A lone lysine supplied the only positive side chain in the site on the target, a DUF4469 domain-containing protein from Riemerella. The rest of the site mixed acidic, polar and hydrophobic residues across strands and loops.

Target sequence: MSVFSITYKATGKADGTLIKGKNAEIKGIFIKIDGDNPKNGIIFKNLDTQNEVKLAKDSIVINEPSRLLILVSSDLGAGNYELSITTQSSKGSVLLKEPRTETLNTPITIV

Starting antibody Fv: VH: QVQLVQSGAEVKKPGASVKVSCKAFGYTLTDYFLHWVRQAPGQGLEWVGWIDPEVGETNYAQKFQGRVTMTRDTSISTAYMELSRLRSDDTAVYYCARNAVKHPAMGIWGQGTMVTVSS VL: DIQMTQSPSSVSASVGDRVTIACRASESIYKYLNWYQQRPGKAPQLLIYAASNLQSGVPSRFSGSGSGTDFTLTINSLQPEDFATYYCQQLGSSPKTFGGGTKLEIK

Predicted structure:
């Protein structure tokens, strides 16, 4: 599993800055959120407060092996964040027994 | 061409306040966080805090909590840092700096404002 | 607060040399480490973000590495314009602390 990037979906804007209440696109390899483990999901960690927010399931608008389209919750505070994806999806069709987590190397900004 | 232009040098007495301005050119002020960083003469860099110019939310280093106020006026694309109850060890160059385009590192810096606190 | 310790505090080197500067965080900051260059009398400029990524326009002779607590900046084949002070900065926690700096001087 590899997370390549996260970008604000609107065209012509700065990459890596997300806007509350707007869509963002996450690109990667084998990043589909799948399985019944409660740890599965997209996690934002605020790097000022250390608080973690797991994105609501219905905020994942597109959920594909190479692409996630998400609604950035308007309840996320402005700040710098660590983005992580936890999933049981794999290269094949069989779900992992234990979920795996990949963390984007670059912090993101939410405004 | 993106640029941050700061107000001119200030000389203040202990106990006074100073307000440094930072005017944004070539981009929309509210799209990016703005940081304030200071550097005492001959010393290293010290982070003061950030402001989100969209909503006015701030985060200050604990050392400055209660003495620093960061504000903005979006109608003139300008951010401000005010430091009160000045002491001689507040003598420094004060920089504003903006997040880079793709990441929150400080990619664009103002030219700096020298603030001298002396009796 | 996360303390950032740079070493050495200064280094003398010649044009063409390879220089390595270290930065240690008092607790893990994952990869959230930036490097800045400050020439005398100038504002700092961003060189490296997220430990190893070159900022746009930065020459390829600069490289960064590390994760967790231990990070390095390497300058291959020093040029005259590289004689400056270098700072690391962490973004893993507030306050976003800087290291004490490393002054690179001409020998």
């Amino acid at each position: 599993m590899s997370v390549f990037s996260i970008t604000y979906k609107a065209t012509g804007k700065a990459d890596g800055t997300l806007i509350k209440g707007k869509n963002a696109e996450i690109k990667g390899i084998f990043i589909k959120i799948d399985g019944d483990n409660p740890k599965n999901g997209i996690i934002f960690k605020n790097l000022d407060t250390q608080n973690e927010v797991k994105l609501a399931k219905d905020s994942i608008v597109i959920n594909e092996p190479s692409r996630l389209l998400i609604l950035v919750s308007s309840d996320l505070g402005a700040g710098n964040y660590e983005l992580s994806i936890t999933t049981q999806s794999s290269k094949g069709s069989v779900l992992l027994k234990e979920p795996r987590t990949e963390t984007l190397n670059t912090p993101i900004t939410i405004v | 061409q993106v640029q941050l232009v700061q107000s001119g040098a200030e000389v203040k007495k202990p106990g006074a306040s100073v307000k440094v301005s930072c005017k944004a050119f070539g981009y929309t002020l509210t799209d990016y966080f703005l940081h304030w960083v200071r550097q005492a003469p001959g010393q290293g860099l010290e982070w003061v805090g950030w402001i989100d110019p969209e909503v006015g939310e701030t985060n200050y280093a604990q050392k400055f909590q209660g003495r620093v106020t960061m504000t903005r006026d979006t109608s003139i694309s300008t951010a401000y840092m005010e430091l009160s109850r000045l002491r001689s060890d507040d003598t420094a160059v004060y920089y504003c700096a903006r997040n880079a385009v793709k990441h929150p590192a400080m990619g664009i810096w103002g030219q700096g404002t020298m603030v001298t606190v002396s009796s | 607060d996360i303390q950032m310790t740079q070493s050495p505090s200064s280094v003398s080197a010649s044009v063409g040399d390879r220089v390595t500067i270290a930065c240690r965080a008092s607790e893990s900051i994952y990869k959230y480490l930036n490097w800045y260059q400050q020439r005398p009398g100038k504002a700092p400029q961003l060189l490296i973000y997220a430990a190893s990524n070159l900022q746009s326009g930065v020459p390829s002779r600069f490289s960064g590495s590390g994760s967790g607590t231990d990070f390095t900046l390497t300058i291959n084949s020093l040029q005259p314009e590289d004689f400056a002070t270098y700072y690391c900065q962490q973004l893993g926690s507030s306050p976003k602390t800087f290291g004490g700096g490393t002054k690179l001087e001409i020998k």

All structures and binding effects were computed, and none was measured. Numbering is sequential along each chain, and antibody residues are labelled heavy or light. Each mutant was compared with its parent, the best design up to that point.

## Heavy F33→E

Heavy F33, in CDR-H1, rested against target A78, G79, T109 and V111. With glutamate there, predicted binding came out far weaker than for the parent. No reliable pose emerged, but a charge may be costly to bury against this largely nonpolar patch.

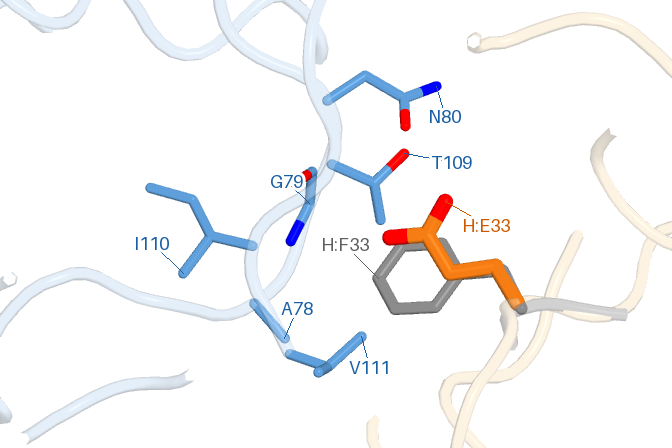
Heavy F33→E overlaid on the parent pose near target A78, T109 and V111, with the old side chain gray, the new one orange and target residues blue. The close-ups each come from a single predicted structure, whose polar contacts are dashed; the text follows the consensus of the predictions, so the two can differ.

## Heavy F33→Q

The same phenylalanine was next replaced by glutamine. This seemed to help predicted binding, and the mutant became the parent. Heavy Q33 hydrogen-bonded to target N80. Glutamine resembles glutamate in size, so its neutrality and ability to donate hydrogen bonds probably made the difference.

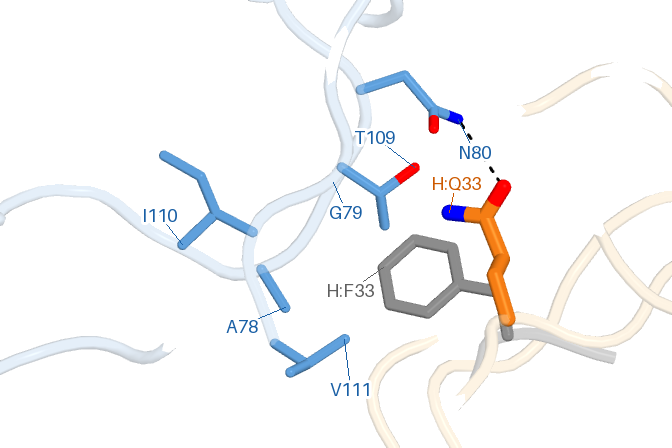
Heavy F33→Q beside target N80, T109 and V111.

## Light Y30→R

Light Y30, in CDR-L1, lay against target T103 and hydrogen-bonded to its backbone and to target N105. The arginine mutant was predicted to bind far more weakly. It formed a salt bridge with target E82, but the pose shifted and heavy Q33, D52 and N59 lost contacts, which may have outweighed those gained.

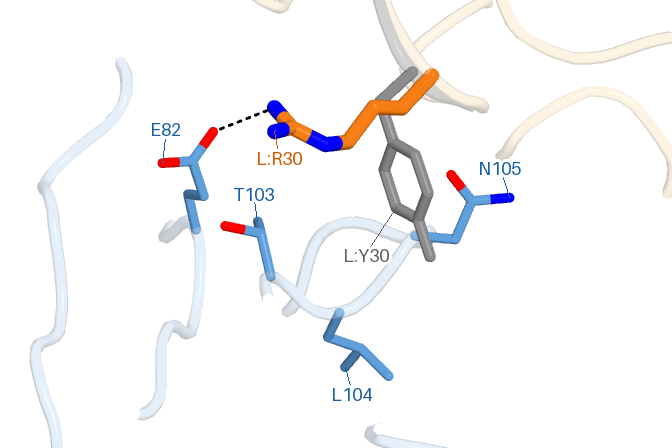
Light Y30→R near target E82, T103 and N105, with the parent overlaid on the new pose.

## Heavy Y32→E, heavy N59→Y and light Y32→F

Heavy Y32 had no stable contact, and heavy N59 touched target D48. Light Y32 lay against target L47, E82, T106 and P107, hydrogen-bonding to the glutamate. The computed outcome of changing all three was a steep decline, with no dependable pose. Removing the light-chain hydroxyl may have contributed, but its effect was not isolated.

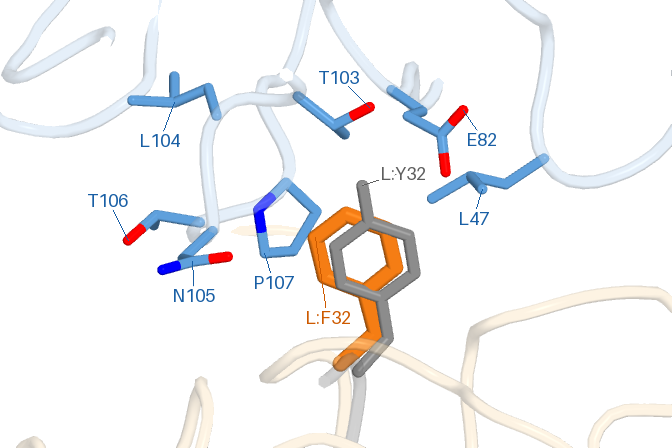
Light Y32→F among target L47, E82, T106 and P107.

## Light S94→D

Light S94, in CDR-L3, touched and hydrogen-bonded to target D48. With aspartate, modelled binding came out far weaker. The antibody could not be placed with confidence, although repulsion between neighbouring carboxylates offered a plausible explanation.

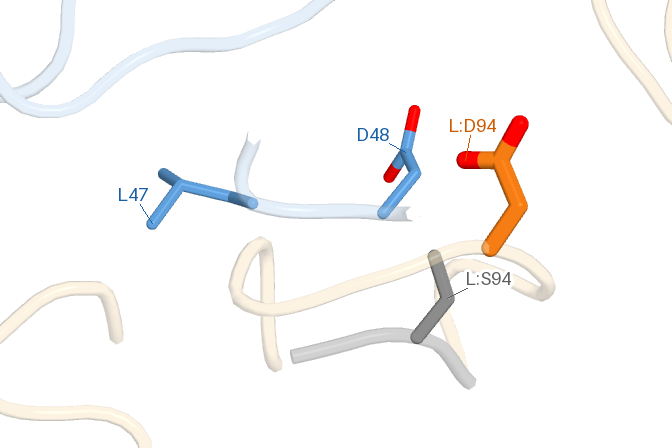
Light S94→D beside target L47 and D48.

## Heavy D52→H, V55→I and K102→Q

In CDR-H2, heavy D52 touched target A78, and heavy V55 grazed target K20 and A78. Heavy K102, in CDR-H3, skimmed target A14, D15 and G16. Together, the mutations seemed to help predicted binding greatly, and all were carried forward.

The pose shifted. Heavy H52 hydrogen-bonded to target T17 and, like heavy I55, met target V111, while heavy Q102 remained peripheral. Heavy Q33 exchanged its bond to target N80 for a backbone hydrogen bond to target D15, and heavy W50 moved from target D48 to T109. A better fit against the strands probably helped, though no single mutation could be credited.

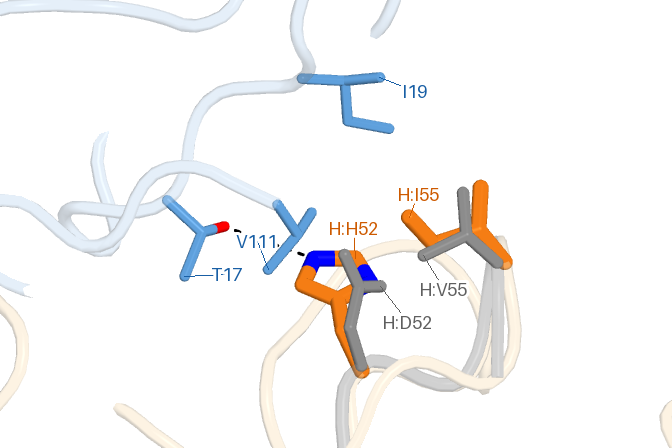
Heavy D52→H and V55→I near target T17, I19 and V111, with the parent overlaid on the new pose.

## Heavy E54→L

Heavy E54, in CDR-H2, leaned on target I19. The leucine mutant and the parent were predicted to bind about equally, so the parent was retained. Leucine kept the same contact, suggesting that glutamate's methylene groups already provided adequate packing.

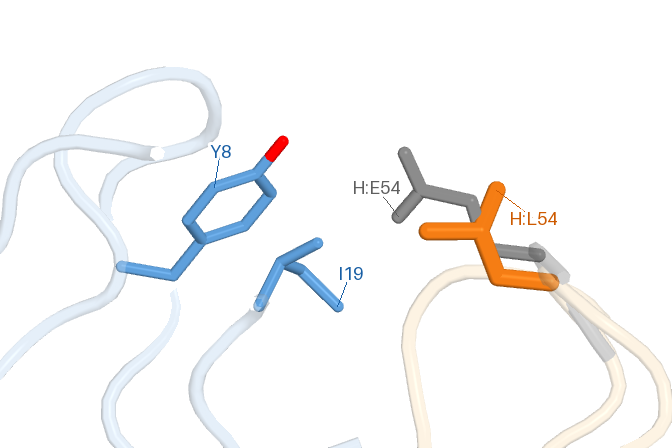
Heavy E54→L beside target Y8 and I19.

## Light Y30→R in the new parent

Light Y30 now contacted only target T103. Arginine was introduced again, and the computed outcome was essentially no change, leaving the parent in place. Light R30 kept that contact and paired with target E82, but light Y32 lost its packing there, a possible trade-off. The cost of this mutation apparently depended on the surrounding interface.

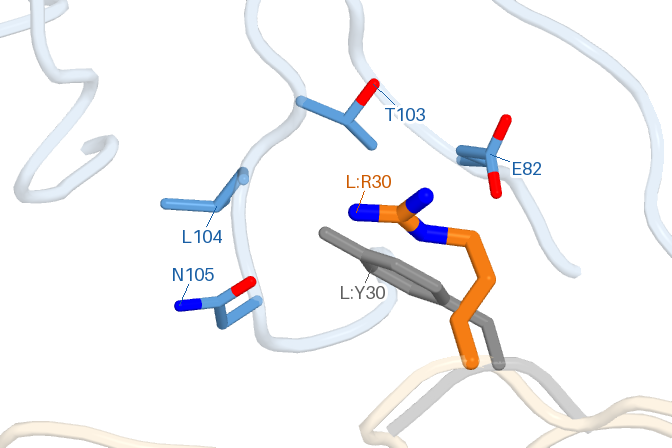
Light Y30→R beside target E82 and T103.

## Light G92→F

Light G92, in CDR-L3, made only glancing contact with target L47 and N80. With phenylalanine, predicted binding came out far weaker, and no trustworthy pose was found. The ring may not have fitted, or the loop may have needed glycine's backbone freedom.

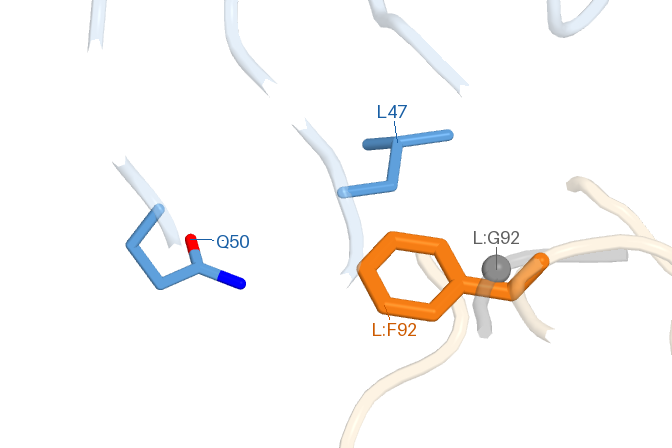
Light G92→F near target L47 and Q50.

## Heavy H52→A, heavy N99→V and light S94→Y

Heavy H52 engaged target T17 and V111, heavy N99 hydrogen-bonded to the side chain and backbone of target D15, and the light S94 backbone bonded to target D48. The combination seemed to hurt predicted binding badly. Alanine and valine gave up the heavy-chain hydrogen bonds, whereas tyrosine kept the backbone bond and reached target N80. The lost bonds were plausible causes, but the tyrosine could also have been responsible.

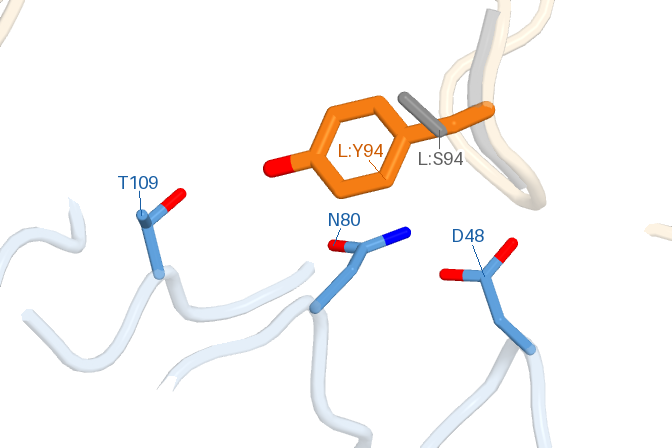
Light S94→Y near target D48, N80 and T109.

## Light S94→F

Light S94, with its backbone bond to target D48, was then mutated alone. The phenylalanine mutant was predicted to bind far more weakly than the parent. As in the preceding mutant, the bond survived, the ring touched target N80, and heavy E54 lost contact with target I19. The local contacts did not explain so large a decline.

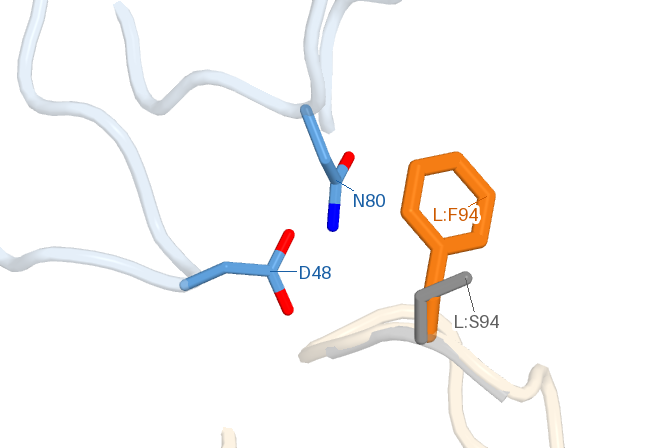
Light S94→F beside target D48 and N80.

## Heavy H52→W

Heavy H52 sat against target T17 and V111, hydrogen-bonding to the threonine. The computed outcome of substituting tryptophan was a decline. The larger ring also reached target A78 and T109, but the hydrogen bond disappeared, the pose moved, and heavy Y32 and Q33 lost contacts with target D15. The extra packing apparently did not repay these losses.

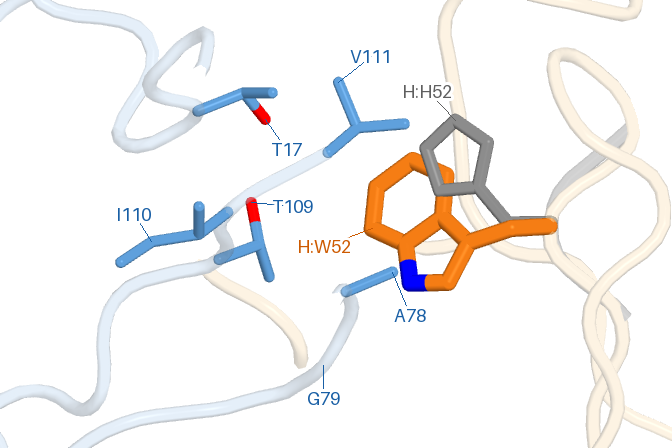
Heavy H52→W near target T17, A78, T109 and V111, with the parent overlaid on the new pose.

## Heavy Q33→H, light K31→N and light A50→Q

Heavy Q33 touched target T17 and bonded through its backbone to target D15. Light A50 rested on target N105, which light K31 only brushed. With all three mutations, predicted binding came out far weaker. The pose was too uncertain to reveal which mutation mattered.

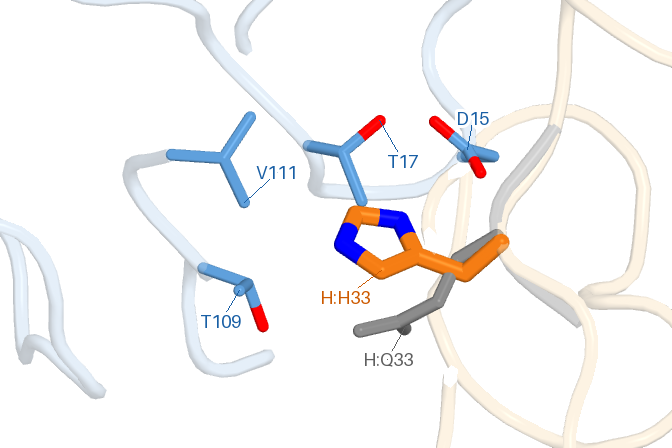
Heavy Q33→H overlaid on the parent pose near target D15, T17 and T109.

## Heavy Q33→N

Heavy Q33, still engaging target D15 and T17, was shortened by one methylene. This seemed to hurt predicted binding. Asparagine only grazed target D15, T17 and T109, and heavy H52 and E54 also lost packing, suggesting that glutamine's reach helped to seat this region.

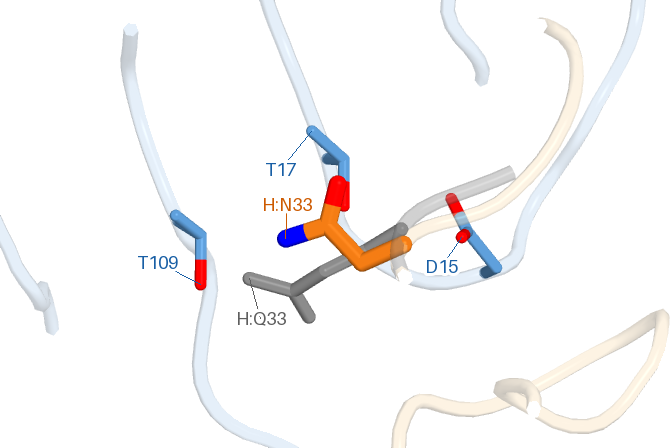
Heavy Q33→N beside target D15, T17 and T109.

## Heavy V101→E

Heavy V101, in CDR-H3, scarcely reached target A14 and D15. The glutamate mutant was predicted to bind more tightly and became the parent. Heavy E101 formed a salt bridge with target K13, the site's lone lysine, and backbone-to-backbone hydrogen bonds with target A14 and D15. The charge pairing probably drew the two loops together.

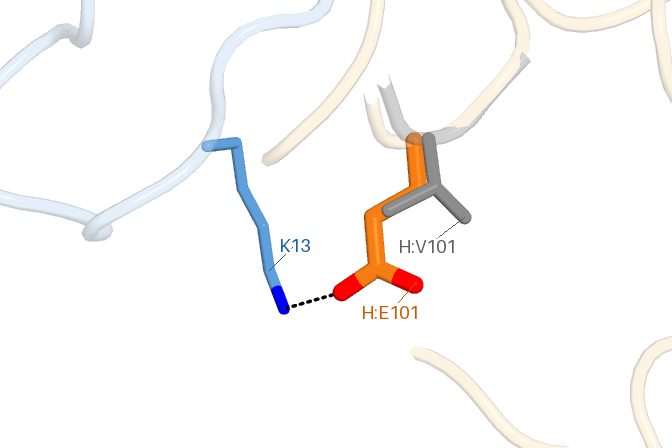
Heavy V101→E beside target K13.

## Heavy I55→V

Heavy I55, which lay against target V111, was returned to valine. The computed outcome was no appreciable change, and the parent was kept. Valine touched target I19 and V111, so isoleucine's extra carbon appeared dispensable in this background.

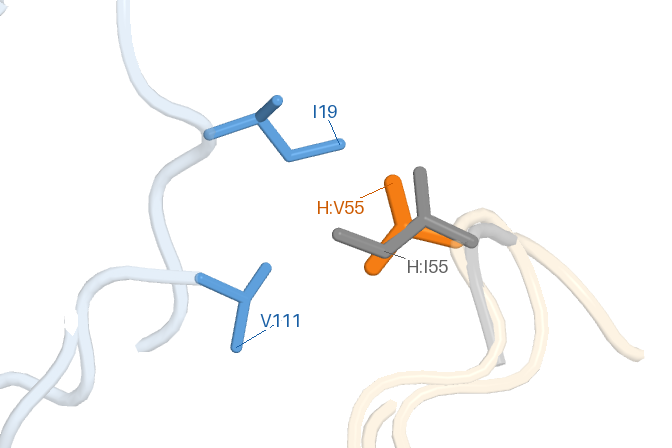
Heavy I55→V beside target I19 and V111.

## Best design and target preferences

The best design carried heavy F33→Q, D52→H, V55→I, V101→E and K102→Q, with the light chain unchanged. It was predicted to bind far better than the starting antibody, through a confidently modelled interface.

Final sequence: VH: QVQLVQSGAEVKKPGASVKVSCKAFGYTLTDYQLHWVRQAPGQGLEWVGWIHPEIGETNYAQKFQGRVTMTRDTSISTAYMELSRLRSDDTAVYYCARNAEQHPAMGIWGQGTMVTVSS VL: DIQMTQSPSSVSASVGDRVTIACRASESIYKYLNWYQQRPGKAPQLLIYAASNLQSGVPSRFSGSGSGTDFTLTINSLQPEDFATYYCQQLGSSPKTFGGGTKLEIK

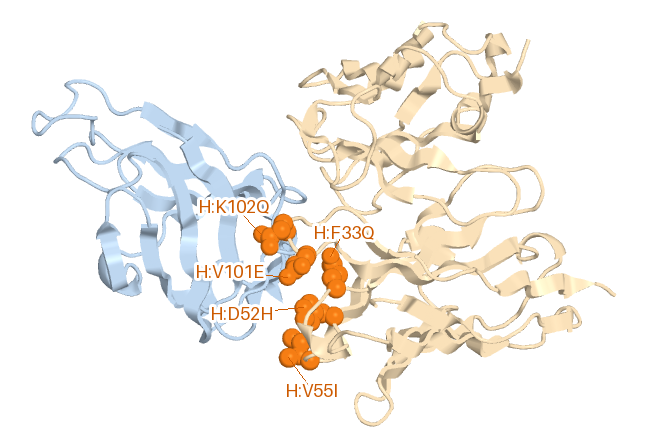
The final complex, with the target pale blue, the antibody pale orange and the mutated side chains as orange spheres.

The predictions favored polar recognition of the target stretch from K13 to T17. This meant an acidic side chain at heavy 101, an amide at heavy 99 facing target D15, glutamine's neutral reach at heavy 33, and a compact hydrogen-bonding ring at heavy 52. Alongside these, heavy W50, E54 and I55 covered target I19, T109 and V111, with leucine also acceptable at heavy 54 and valine at heavy 55.

On the light chain, the favored designs retained Y32 against target E82 and P107, glycine at 92 and serine at 94. The predictions argued against acids at heavy 33 or light 94, aromatic rings at light 92 or 94, asparagine at heavy 33 and tryptophan at heavy 52. Arginine at light 30 was neutral at best despite its salt bridge, so each new contact had to be weighed against those it displaced.